Side-chain swaps in a nanobody against an SseB N-terminal domain protein

The target was the SseB protein N-terminal domain-containing protein from Methanobrevibacter: MEINIEELKKVTLYCPTYKVDDDMNFIAFGDENNFKIAVFTTEEKYEAGYEYLKLDQQEQEYSLYTTDMELFIELAVNDDGFSGLIVNLPEDNMIVDSEKLASLK

The starting nanobody, numbered sequentially like the target and not by an antibody scheme, was: EVQLVESGGGLVQPGGSLRLSCTASGMISLILEMGWYRQAPGNQRELAATINRRGTTTYADSVKGRFTISRDKNTVYLQMNSLKPEDTAVYYCHLDALKSGRTLGDYWGQGTQVTVSS

Computed backbone of the complex, before any changes:
Amino acid sequence: MEINIEELKKVTLYCPTYKVDDDMNFIAFGDENNFKIAVFTTEEKYEAGYEYLKLDQQEQEYSLYTTDMELFIELAVNDDGFSGLIVNLPEDNMIVDSEKLASLK
Amino acid sequence: EVQLVESGGGLVQPGGSLRLSCTASGMISLILEMGWYRQAPGNQRELAATINRRGTTTYADSVKGRFTISRDKNTVYLQMNSLKPEDTAVYYCHLDALKSGRTLGDYWGQGTQVTVSS
Repeated sequence: MEINIEELKKVTLYCPTYKVDDDMNFIAFGDENNFKIAVFTTEEKYEAGYEYLKLDQQEQEYSLYTTDMELFIELAVNDDGFSGLIVNLPEDNMIVDSEKLASLK
Repeated sequence: EVQLVESGGGLVQPGGSLRLSCTASGMISLILEMGWYRQAPGNQRELAATINRRGTTTYADSVKGRFTISRDKNTVYLQMNSLKPEDTAVYYCHLDALKSGRTLGDYWGQGTQVTVSS
């Protein structure tokens, strides 16, 4: 499978976030030295993940943050604690590790 | 602790030029956007110019053609040419960044005074 790197960098990602004080946070799994961020490749996948993660059942509000793959490629190069993405929970549950992301820089 | 250090302000005659700079330091995972906002006495803070991580720039209509924003790594610059008295304001550096891997935050400098007066 040949992937056009410039097209991959521009892939839109839908990311649930929540606010703590004045900061917005991605939903992440793991700890500060080894964490993965939950992202979704379509609005439909985001909605399924929102339901799966029960985000409508939390006291804090979750907001959609839209960005692209390039943000996470750059993050993988610049943050040793970031270990990758968990894509399209629950259906695909695909992991793209930070080493793979960094290789696309 | 993210810190923004601004410099380059001062007093200048109408038609003159100034170059502002702002350096971001601290635990920054990724800079998403940097920019300059300004606030004249009695007014709300308003956008002057921004530059995002892809290099895309945005300018307020009042400064287009006279101000140029640029960035080199963690430092943002504002070249201000053809300055007018209405450009007199405190100029604030702004940073939108990803810190600590997964936290999005925004930060402000303490401001630098620009005064355009004969």

All structures and effects on binding described here were computed, and none has been tested by experiment.

We began with L98H in the nanobody's CDR3, and the modelled interface deteriorated. The leucine had rested against the target's F26 and L75, and with histidine there was no reliable model of the complex. A more polar ring probably made a poor partner for that greasy patch, so the starting design remained the parent sequence.

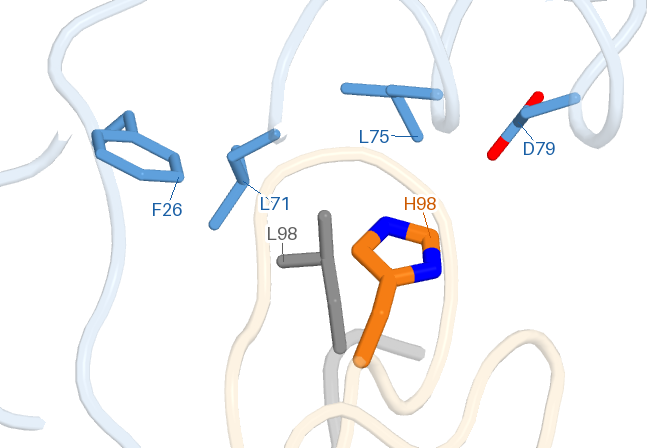
L98H near the target's F26, L71, L75 and D79, with the old side chain in gray, the new one in orange and target residues in blue. The close-ups each come from a single predicted structure, whose polar contacts are dashed; the text follows the consensus of the predictions, so the two can differ.

The second trial, S100D in CDR3, was predicted to strengthen binding. Serine and aspartate alike only grazed the target's F35 and D79, so the local contacts did not explain the gain. Over in CDR1, however, the binder's L30 now reached the target's helical L75 and N78, which suggested an indirect effect. D100 joined the parent sequence.

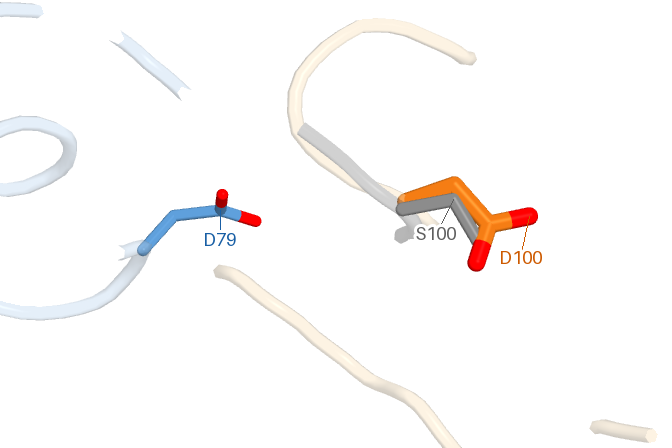
S100D beside the target's D79.

Next door, G101S was predicted to weaken binding sharply. The glycine's backbone had made a hydrogen bond to D79 in a target loop, and the serine variant found no convincing placement. Glycine permits backbone shapes that other residues resist, which may have mattered in this particular sequence. The swap was dropped.

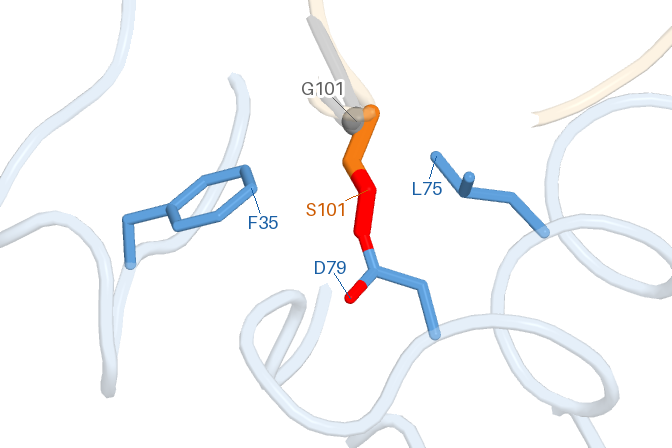
G101S with the target's F35, L75 and D79.

Trial four, R53S+D100S, was computed to be highly unfavorable. In CDR2, R53 had formed salt bridges with the target's D68 and E74 while leaning on L71, and the variant could not be positioned with confidence. Serine has neither the charge nor the reach for that job, but the pair also undid the earlier gain at 100, so we could not divide the blame.

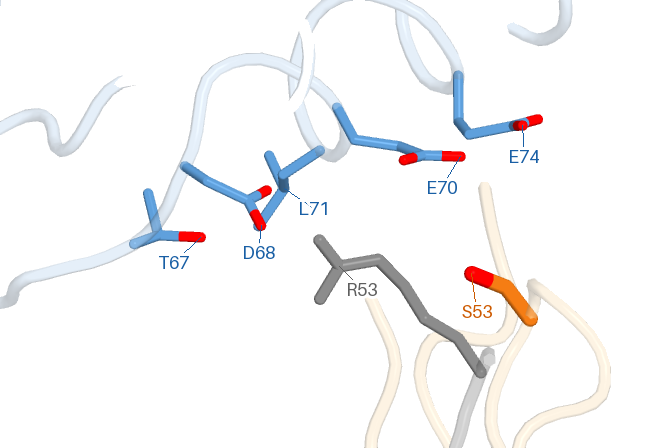
R53S facing the target's T67, D68, E70, L71 and E74.

With R53F+G105A, the modelled interface improved greatly. Phenylalanine gave up the arginine's salt bridges and lay against E70, L71 and E74 on the target's helix. Remember that glutamate has a hydrocarbon stem, so even an acidic surface can accommodate a ring. In CDR3, A105 only brushed the target's D23, as glycine had.

Elsewhere, the binder's S29, R54 and L98 gained packing against the target's D79, E70 and L71, respectively, while its L30 lost L71, L75 and N78. This trial alone could not apportion the credit, and both swaps entered the parent sequence.

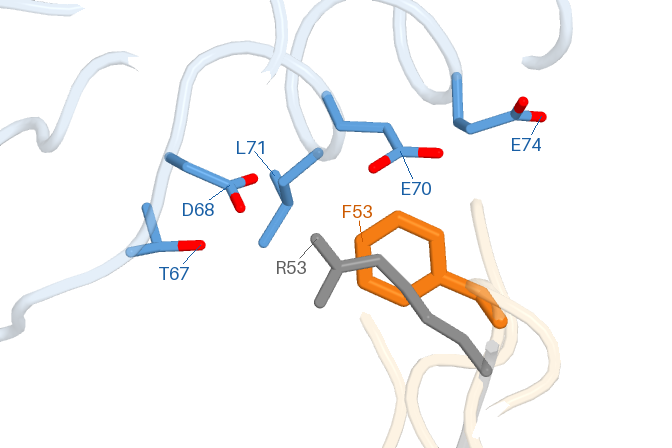
R53F alongside the target's T67, D68, E70, L71 and E74.

The CDR3 pair L104Y+A105L was predicted to diminish binding severely. L104 had made a backbone-to-backbone hydrogen bond with the target's M24, and its side chain had nestled among M24, F26 and Y65. No dependable complex emerged after the swaps. Crowding by these larger neighbors was a plausible cause, although either might have been responsible.

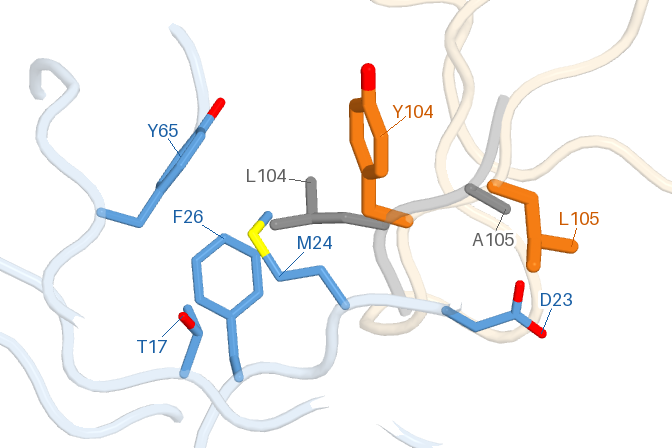
L104Y+A105L near the target's T17, D23, M24, F26 and Y65.

In trial seven, F53M+T103Q, the modelled interface deteriorated badly. The binder's F53 had covered part of the target's helix, while its T103 had touched the target's D23 and N25 and hydrogen-bonded to N25. The variant's placement was uncertain. Both replacements were more flexible and may have held those surfaces less well, so the parent sequence stood.

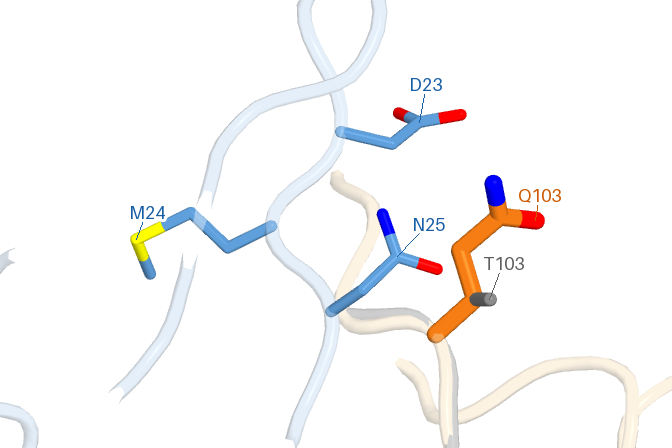
T103Q next to the target's D23, M24 and N25.

We then met G101S again, now with F53 and A105 present, and it was predicted to weaken binding. This time serine hydrogen-bonded to the target's D79 and touched F35, but the binder's S29 lost its packing against D79. Serine evidently could fit, though perhaps at a cost to the neighboring CDR1. Glycine stayed.

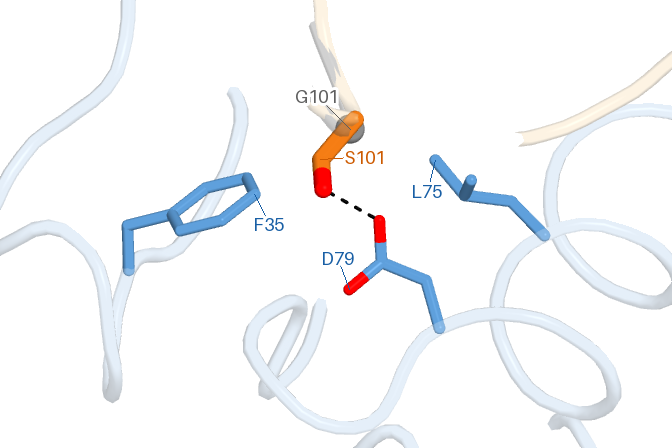
G101S among the target's F35, L75 and D79.

The L30R+G101Y variant was predicted to bind far more weakly. The binder's L30 had lain against the target's E74, and G101 had offered its backbone to D79. You might expect arginine to suit an acidic neighbor, but no credible arrangement was found. The bulk of tyrosine at a former glycine was one suspect, though the trial did not separate the swaps.

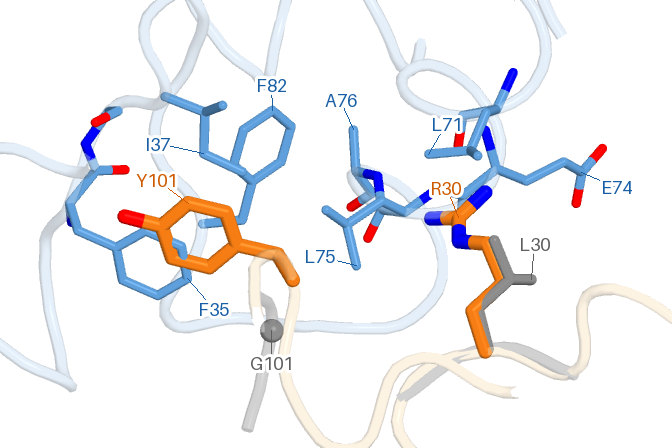
L30R+G101Y laid onto the earlier design's pose, with target residues including F35, I37, L71, E74, L75 and F82.

Trial ten, S29Y in CDR1, was computed to be very unfavorable. The small serine had sat against the target's D79 and hydrogen-bonded to it, whereas the tyrosine variant had no well-defined position on the target. Tyrosine also carries a hydroxyl, but at the far end of a ring, probably too far out to make the same bond.

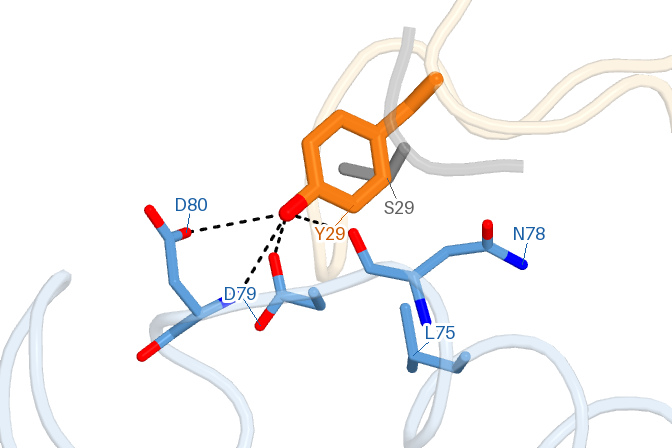
S29Y near the target's L75, N78, D79 and D80.

Back in CDR3, L98I was predicted to boost binding. Leucine had touched the target's F26, L71 and L75, and isoleucine kept only L71 and L75. The binder's T103 also lost its packing on the target's N25, so added contact was not the explanation. Isoleucine remained hydrophobic, unlike histidine, and its branch near the backbone may have steadied the loop. I98 was carried forward.

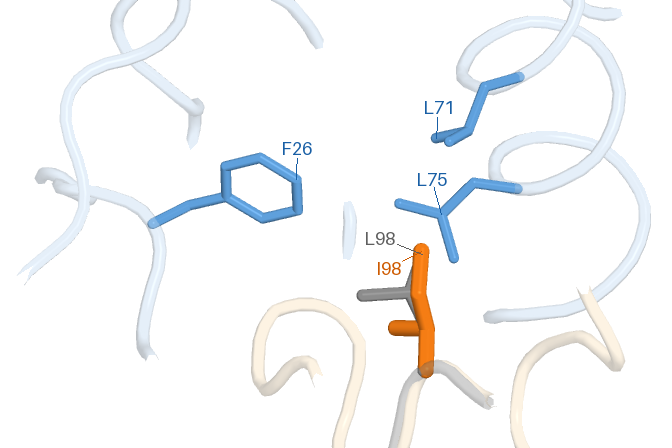
L98I against the target's F26, L71 and L75.

For L32D+T103N, the modelled interface deteriorated. In CDR1, L32 had packed against the target's L71, but aspartate hardly reached L71 or Y65. N103 preserved threonine's contact with D23 and hydrogen bond to N25. The binder's I98 also lost the target's L75, and its K99 lost a salt bridge to D23. A charge beside a hydrophobic patch seemed the likelier problem, though it was not tested alone.

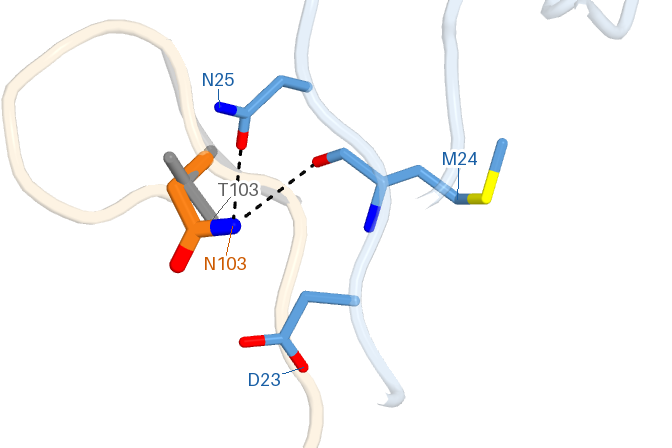
T103N with the target's D23, M24 and N25.

Trial thirteen, G101F+R102M, was predicted to weaken binding substantially. F101 touched the target's E32 and F35 but lacked the glycine's hydrogen bond to D79. M102 kept the arginine's backbone bond with F26 and its contact with A28, while trading F35 for N25. The new packing apparently did not repay the loss of the D79 bond, the positive charge, or both.

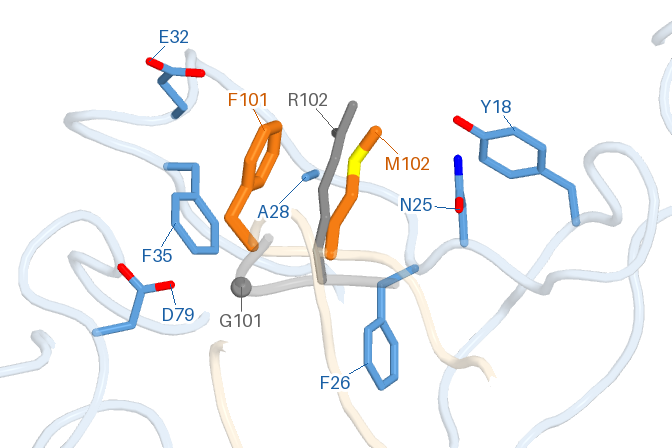
G101F+R102M with target residues including N25, F26, A28, E32, F35 and D79.

In CDR2, the single swap R54G was computed to be strongly unfavorable. Arginine had formed salt bridges with the target's D68 and E70 and packed against E70, while glycine made no lasting contact. Because nothing else was swapped, this was good evidence that a long, positive side chain mattered here, although glycine may also have loosened the loop.

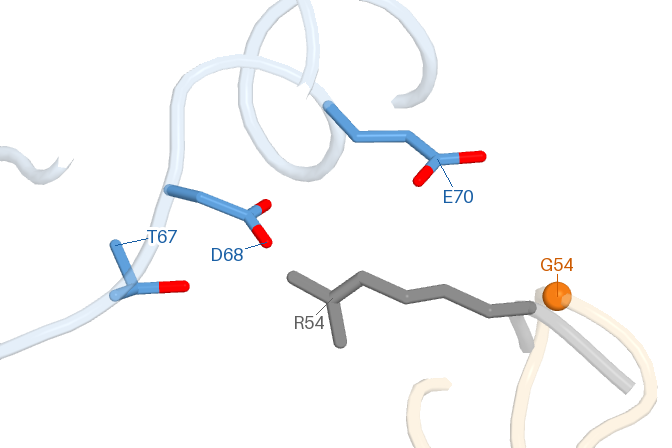
R54G opposite the target's T67, D68 and E70.

Restoring an arginine with F53R was predicted to diminish binding. The salt bridges to the target's D68 and E74 returned, but of the ring's packing partners only L71 remained. The binder's R54 lost its packing on E70 and its I98 lost L75, although L30 regained L71. This isolated position 53 and suggested that covering the helix was worth more than those salt bridges. We kept F53.

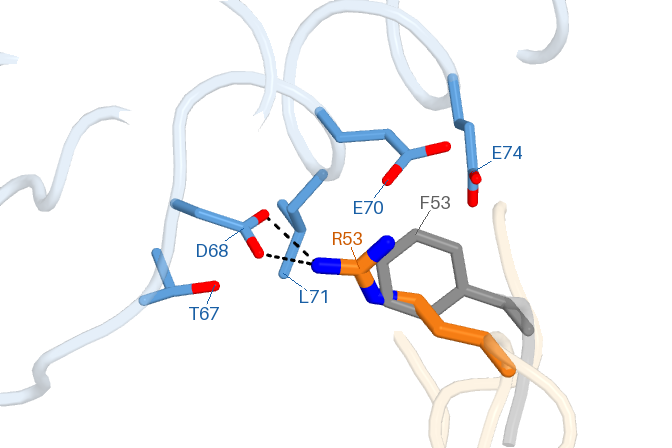
F53R by the target's T67, D68, E70, L71 and E74.

In trial sixteen, R54K+G101S, the binder was predicted to bind more tightly. Lysine preserved the salt bridges to the target's D68 and E70, despite lying near the like-charged K10. S101 hydrogen-bonded to D79 and now nestled against G81 and F82 in the same target loop, while the binder's L30 regained N78.

Notice that G101S alone had been unfavorable in earlier sequences. Here it had both K54 and I98 for company, so its effect may have depended on context, and neither new swap could claim the gain alone. Both went into the parent sequence.

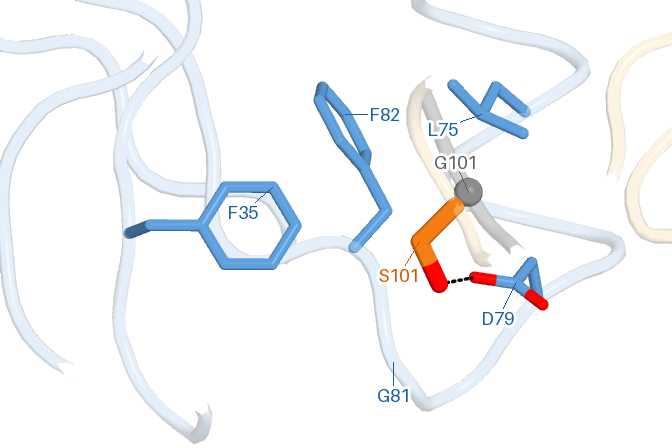
G101S with the target's F35, L75, D79, G81 and F82.

The pair D100G+S101G was computed to be unfavorable. Position 100 still made only glancing contact. G101 bonded to the target's D79 through its backbone but lost the serine's packing on G81 and F82, and the binder's L30 let go of N78. That lost packing, or the extra flexibility of adjacent glycines, could have accounted for the result.

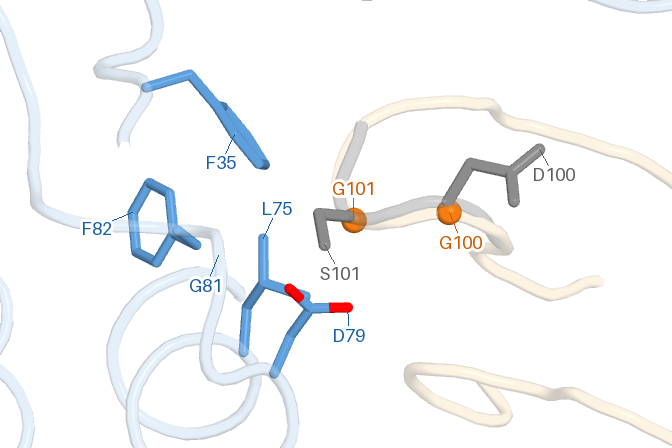
D100G+S101G near the target's F35, L75, D79, G81 and F82.

With L104F, the modelled interface deteriorated. Phenylalanine kept the backbone bond to the target's M24 and the packing on M24, F26 and Y65, so the differences lay elsewhere. The binder's I98 lost the target's L71, its S101 lost G81, and its L30 traded N78 for L71, while T103 regained packing on N25. The larger ring may have nudged the whole binder, consistent with the earlier pair containing tyrosine here.

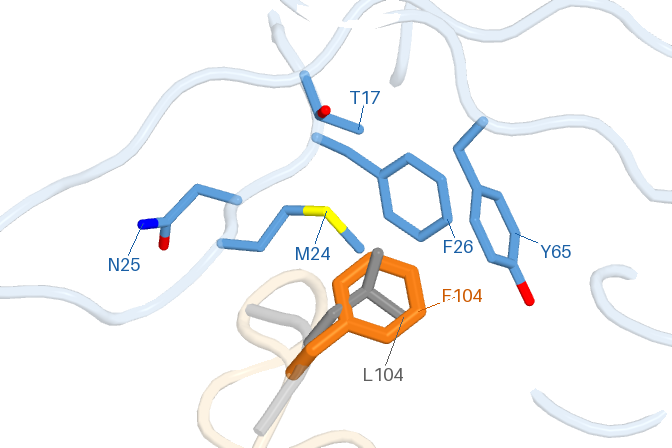
L104F among the target's T17, M24, N25, F26 and Y65.

Trial nineteen, L32F+R102I, was predicted to weaken binding greatly. F32 touched the target's L71, as leucine had. I102 kept the backbone bond with F26 and the contact with F35, and added N25 and I37, but the binder's L30 lost N78 and its S101 lost G81. As with methionine at 102, a positive charge facing an acidic target was gone, yet in neither case had that position changed alone.

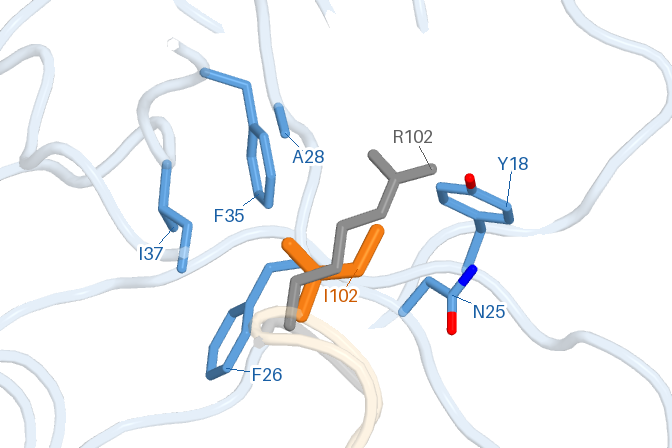
R102I with the target's Y18, N25, F26, A28, F35 and I37.

The best design was therefore the one from trial sixteen, carrying R53F+R54K+L98I+S100D+G101S+G105A. Its interface was modelled with confidence, and it was predicted to bind far more tightly than the starting nanobody.

Its sequence was: EVQLVESGGGLVQPGGSLRLSCTASGMISLILEMGWYRQAPGNQRELAATINFKGTTTYADSVKGRFTISRDKNTVYLQMNSLKPEDTAVYYCHLDAIKDSRTLADYWGQGTQVTVSS

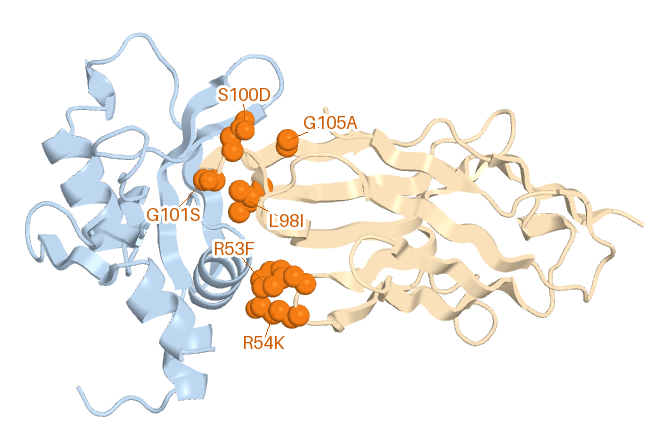
The whole final complex, with the target in pale blue, the binder in pale orange and the side chains that differ from the start as orange spheres.

So what did this target want from a binder? Over the target's helix from E70 to N78, the predictions favored hydrophobic cover, supplied by the binder's F53, I98, L30 and L32. Beside it, they favored a long, positive side chain at binder position 54 to meet D68 and E70. At the target's D79 loop, they favored small hydrogen-bonding residues: serine at 29 and, in the right context, at 101. Aspartate was preferred at 100, though it barely met the target.

Along the target's strand from D23 to F26, the favored designs paired backbone with backbone through binder positions 102 and 104. They kept arginine at 102 and leucine at 104, with K99 reaching the target's D23 and T103 bonding to N25.

The predictions argued against aromatic rings at binder positions 29 and 104, histidine at 98 and glycine at 54. Less certainly, since these swaps came in pairs, they also disfavored rings at 101, replacing L32 and removing the charge at 102. Even on this acidic surface, they favored a well-placed ring at 53 over additional salt bridges.